# Substitutions in a minibinder against an HTH cro/C1-type domain

A phenylalanine at the start of a target helix marked the binding site, with a mostly polar loop just before it in the chain and further hydrophobic residues nearby. The target was an HTH cro/C1-type domain-containing protein from Eubacteriales, possibly a single domain of it, and the binder was a helical design of 86 residues. All structures and effects on binding were computed, and none was measured.

Target sequence: MTINQAFSIRVRAILKEKKMTQYRLEQATGLYHSTMTSILGAKTKASNFKSMALIIRALGYTVTDFFNDPVFDLDNLEIE

Starting binder: SRRRRERRLRRFLRRIRRRIDELRARFAGDPDGARILRIADEKLREIDAFLAIRPFSDEVYARAKALVWMAVAFYRGVEDGYFDDQ

Here is the predicted structure of the unmutated complex.
Amino acid sequence: MTINQAFSIRVRAILKEKKMTQYRLEQATGLYHSTMTSILGAKTKASNFKSMALIIRALGYTVTDFFNDPVFDLDNLEIE
Amino acid sequence: SRRRRERRLRRFLRRIRRRIDELRARFAGDPDGARILRIADEKLREIDAFLAIRPFSDEVYARAKALVWMAVAFYRGVEDGYFDDQ
Repeated sequence: MTINQAFSIRVRAILKEKKMTQYRLEQATGLYHSTMTSILGAKTKASNFKSMALIIRALGYTVTDFFNDPVFDLDNLEIE
Repeated sequence: SRRRRERRLRRFLRRIRRRIDELRARFAGDPDGARILRIADEKLREIDAFLAIRPFSDEVYARAKALVWMAVAFYRGVEDGYFDDQ
């Protein structure tokens, strides 16, 4: 699993739990709709560290708590 | 086990460090790429500091894991040609 795939899975799960729309996340982060759609669709070239940090903060998480989830087990991490 | 987790984490860090070094050489003439790769290297040094903490606890592991995933996100962004948020 790539980091983009794992990130998308985790963000989608949090949005569902909080009953928060993609639109509200876009407003909270300032990210363009196309950028957010690419991130949530796990497109490899749409994600960067800045966008990820904005999203994590907007969802109300610390970095440590966001990644403290089974989807981010190191056994799932693909490294080229 | 905790020892197995630590060995696996250190193996990942060595691979990530090697990849970052390769990318820094490749992007030496690109200031935006070089800056992002320096940030990734700083994250690796933070992880080294966390791994020096004894005993190796679940909390130390969770923090180190988060930093590993962030470091991978940084260098993959450079490798995929994405340097800034649009």

In the starting model, binder helix 3 placed W69 among target I3, A6, F67, F72 and L77, and F74 against target F49. Helix 1 lay along target L74, D75 and I79. Each variant was made from, and compared with, the best design up to that point, called the template.

## Helix 1 and the C-terminal end

R8M/D80H/D85N was predicted to bind better and became the template. M8 exchanged a salt bridge to target D75 for packing against L74 and D75. H80 rested on target K45 and A46, where aspartate had only grazed K45, while N85 made no lasting contact. Binder R76 also gained a hydrogen bond to the target K45 backbone. The added packing may have helped, but no single substitution could be credited.

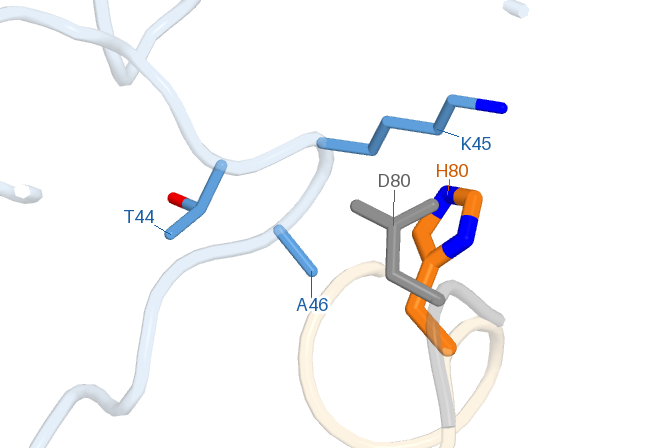
D80H is shown with target T44, K45 and A46, with the old side chain in gray, the new one in orange and target residues in blue. Dashes in these pictures mark polar contacts in a single prediction; the text follows the consensus of the predictions, so the two can differ.

## The hydrophobic face of helix 3

With V72L, the modelled interface deteriorated. Valine had contacted target L77, whereas leucine met I3, and binder I16, Y61 and V68 lost their contacts with target I79 or L74. The longer side chain may have displaced its neighbours from this hydrophobic patch.

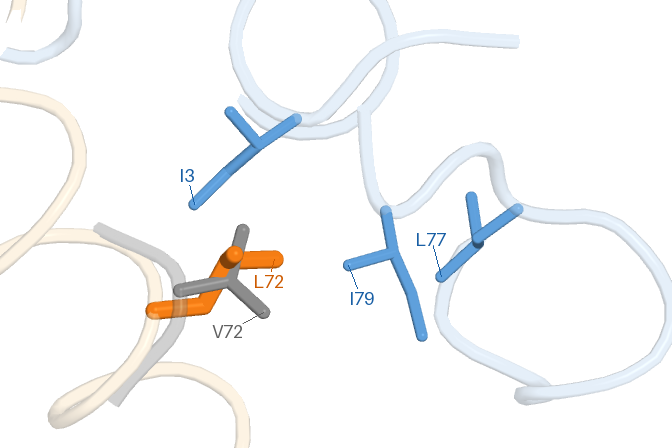
V72L is shown with target I3, L77 and I79.

A66L left predicted binding about the same and was not kept. Leucine packed against target V63 and F67, where alanine had only skimmed T64 and F67. Among other shifts, however, binder W69 lost contact with F67, so gains and losses may have cancelled.

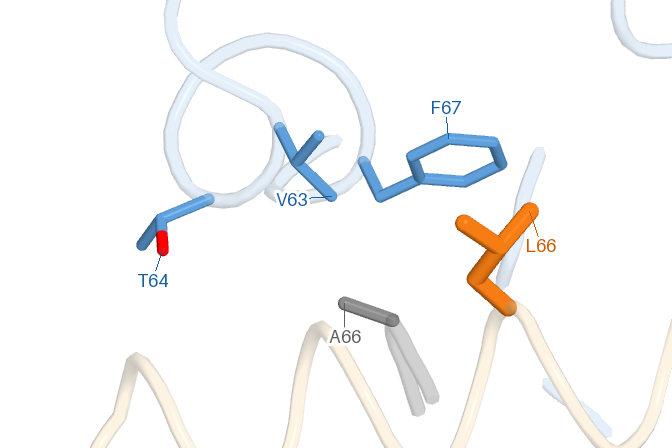
A66L is shown with target V63, T64 and F67.

## Polar contacts and the rim

R4W made little difference to predicted binding, and the template stood. A salt bridge to target D75 gave way to tryptophan packing on the same residue, suggesting that this charge pair was replaceable.

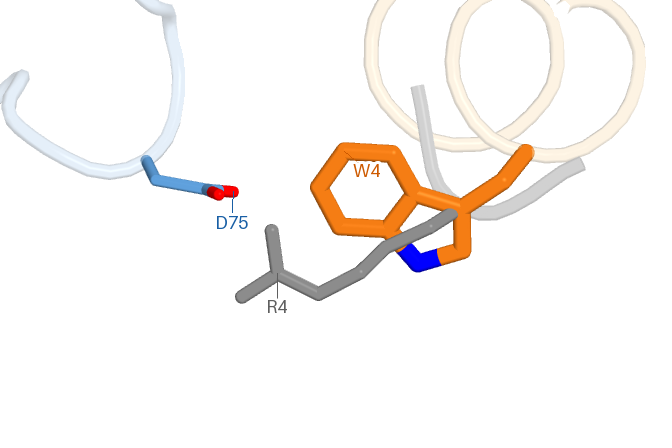
R4W is shown beside target D75.

R76Y was predicted to weaken binding greatly. Arginine had hydrogen-bonded to the backbone of target K45, and the variant could not be placed reliably on the target. A rigid aromatic ring probably could not reproduce the reach and hydrogen bonding of arginine.

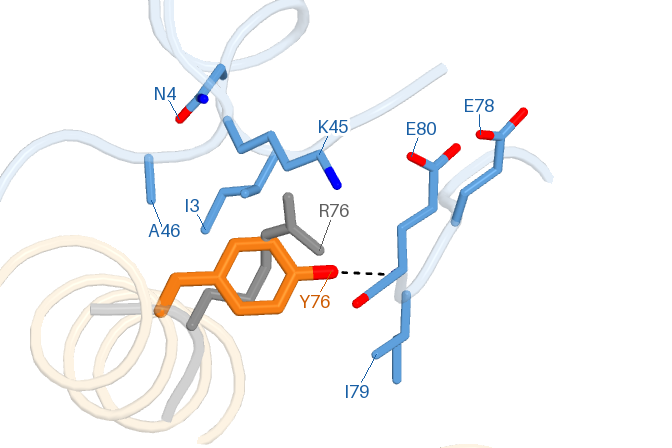
R76Y is shown with target I3, N4, K45, A46 and E78 to E80.

The K65D variant was predicted to bind far worse. Lysine had hydrogen-bonded to the target D69 backbone, lain against F72 and formed a salt bridge with D73. With aspartate, no dependable binding geometry emerged, plausibly because a short, negative side chain could neither span these contacts nor suit the acidic loop.

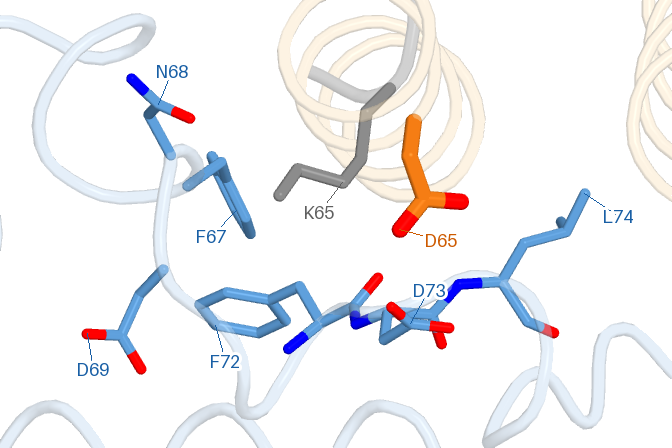
K65D is shown with target F67 to D69 and F72 to L74.

After D84E, the modelled interface was about as good as before, and aspartate was retained. Packing against target N48 and K50 faded to a light touch with glutamate, which suggested that these contacts contributed little.

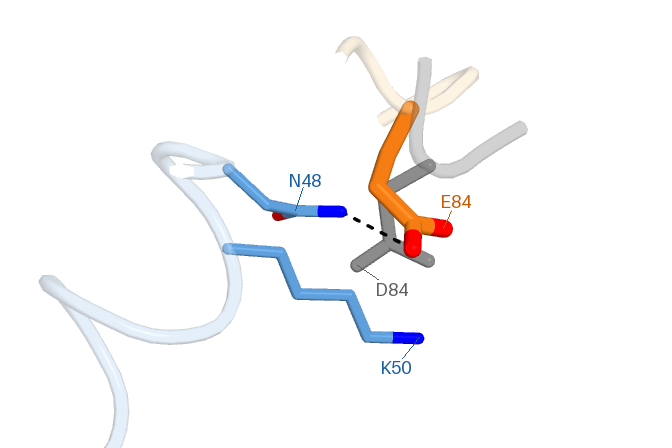
D84E is shown with target N48 and K50.

R19L was predicted to be roughly neutral and was not carried forward. Arginine had scarcely reached target E80, while leucine settled on I79. Contacts shifted elsewhere too, and the separation of binder K65 from target F72 and D73 may have offset the new packing.

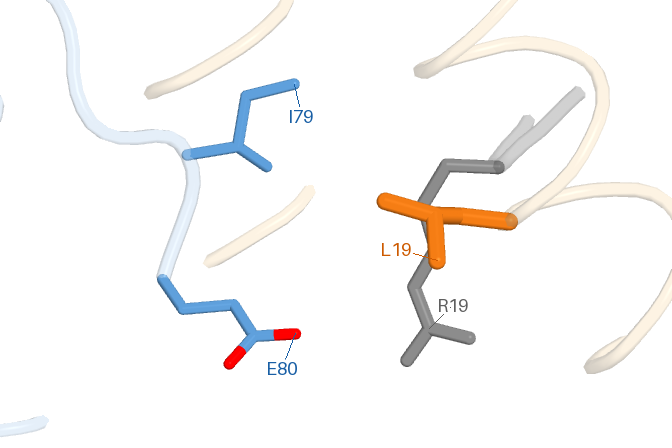
R19L is shown with target I79 and E80.

Y82K left predicted binding essentially unchanged, so tyrosine stayed. Lysine kept the contact with target A46 but not that with N48, and binder D84 no longer packed against target K50. An aromatic ring appeared dispensable here.

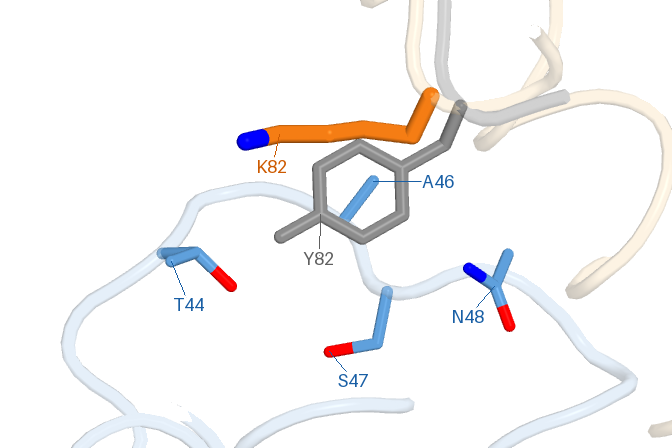
Y82K is shown with target T44, A46, S47 and N48.

## Helix 3 opposite target K45 and F49

With R76I, the modelled interface deteriorated sharply. No reliable placement was found, as with tyrosine. The isoleucine side chain cannot donate a hydrogen bond to the target K45 backbone, and both results pointed to a need for a long, flexible donor.

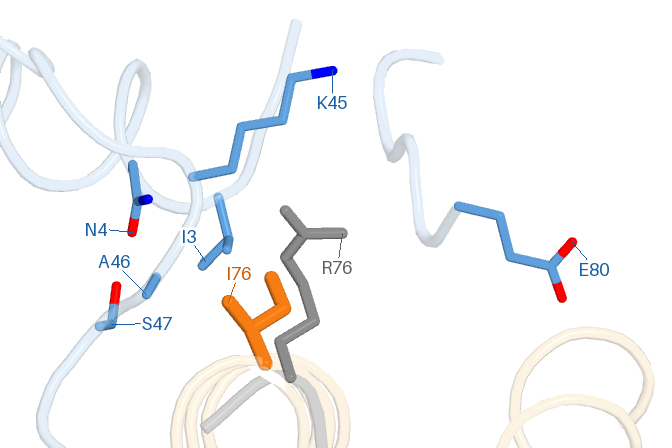
R76I is shown with target I3, N4, K45 to S47 and E80.

L9R/F74L/R76I was predicted to bind far worse. In the template, L9 had contacted target L74, F74 had contacted F49, and R76 had bonded to K45, but the variant's position on the target was uncertain. R76I alone had already caused a large loss, so the other two substitutions could not be judged.

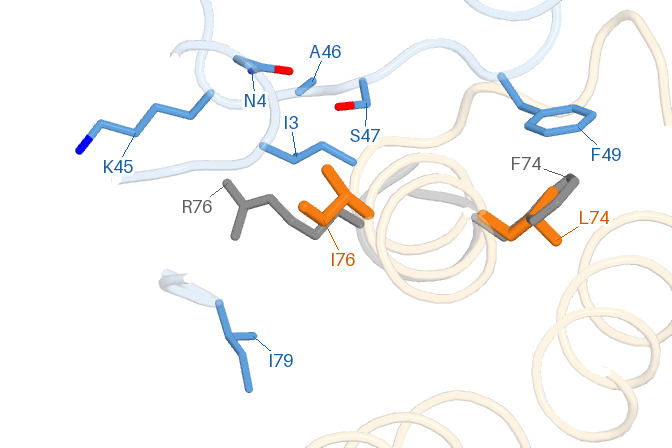
R76I and F74L are shown with target residues including I3, K45, F49 and I79.

F74Y was predicted to strengthen binding and entered the template. Tyrosine packed against target F49 just as phenylalanine had, and binder D84 lost its contact with target K50. No new hydrogen bond appeared, and the contacts did not explain the gain.

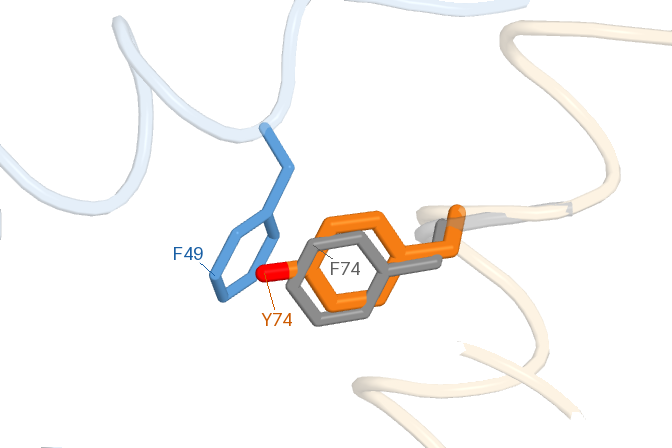
F74Y is shown against target F49.

## The pocket around target F67 and F72

The W69Y variant was predicted to bind far better and became the template. Tyrosine kept the packing against target I3, F67, F72 and L77 and the hydrogen bond to the F72 backbone, giving up A6. Elsewhere, the backbone of binder A73 gained a hydrogen bond to target S47, and binder A62 and V72 reached target N68 and I3, respectively, although some packing on L74 and L77 was lost. The smaller ring may have let helix 3 seat more favorably.

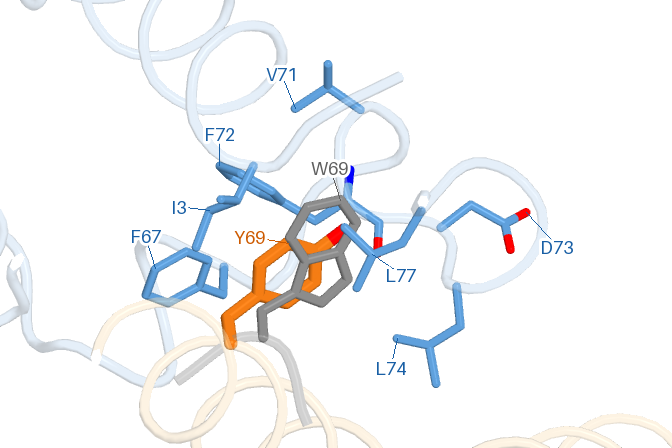
W69Y is shown with target I3, F67, V71 to L74 and L77.

## Positions flanking the pocket

M8L/V72L/Y82N was predicted to weaken binding greatly. L8 kept methionine's contacts with target L74 and D75, L72 touched L77 as well as I3, and N82 only brushed the loop where tyrosine had packed on N48. The backbones of binder A73 and G81 lost their hydrogen bonds to target S47. V72L had been unfavorable in an earlier template and may have contributed, but its share was not isolated.

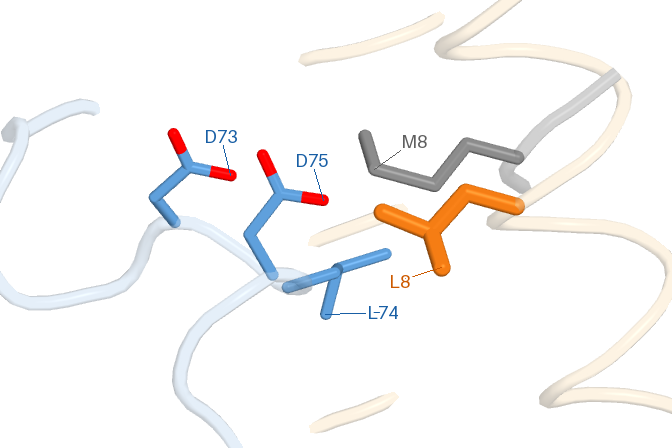
M8L is shown with target D73, L74 and D75.

The modelled interface deteriorated with A73G/E79L/N85Y. Glycine lost alanine's packing on target F49 and its backbone hydrogen bond to S47. L79 gained packing on target E80, while Y85 gave up asparagine's contacts with Y32 and T35. Binder G81 and F83 also lost contacts with target S47, and F83 with I39. Glycine may have loosened the helix, though any of the substitutions could have been responsible.

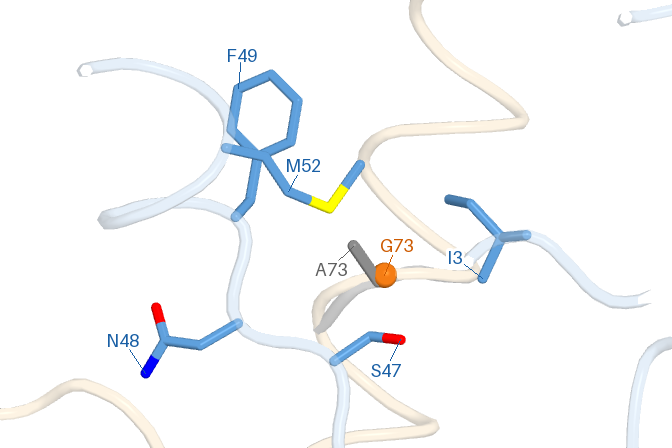
A73G is shown with target I3, S47 to F49 and M52.

A62K was predicted to bind worse, leaving the template unchanged. Lysine added target T64 to alanine's contact with N68, but the hydrogen bonds from binder A73 and G81 to target S47 disappeared, as did the packing of binder R76 on target I3. Extra bulk at one end of helix 3 may have shifted the other end.

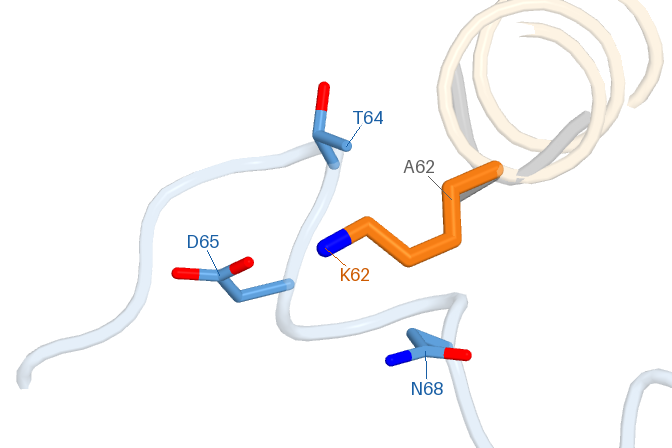
A62K is shown with target T64, D65 and N68.

## The whole interface

The best design carried R8M/W69Y/F74Y/D80H/D85N. It was predicted to bind far better than the starting binder, and its interface was modelled with confidence.

Final binder: SRRRRERMLRRFLRRIRRRIDELRARFAGDPDGARILRIADEKLREIDAFLAIRPFSDEVYARAKALVYMAVAYYRGVEHGYFDNQ

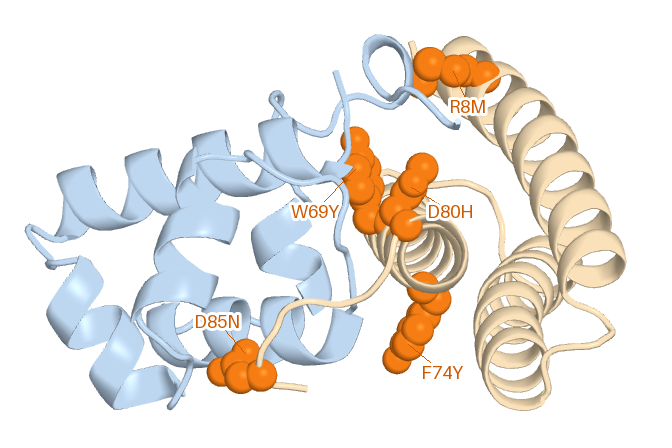
The final complex is shown with the target in pale blue, the binder in pale orange and the side chains that differ from the start as orange spheres.

The predictions favored an interface carried by binder helix 3. Tyrosine was preferred to tryptophan at position 69, among target I3, F67, F72 and L77, and to phenylalanine at position 74, against target F49. Long, positively charged side chains were favored at 65 and 76: in the final model, K65 hydrogen-bonded to the backbone of target F67 and D69, and R76 lay against target I3. Binder M8 and F12 added hydrophobic cover over target L74, while positions 4, 19, 66, 82 and 84 each tolerated the single substitution tried.

The predictions disfavored aspartate at binder position 65, tyrosine or isoleucine at 76, and the larger side chains tried in place of A62 and V72. They also favored keeping the backbones of binder A73 and G81 hydrogen-bonded to target S47, since the variants that lost these bonds were predicted to bind worse despite gaining packing elsewhere.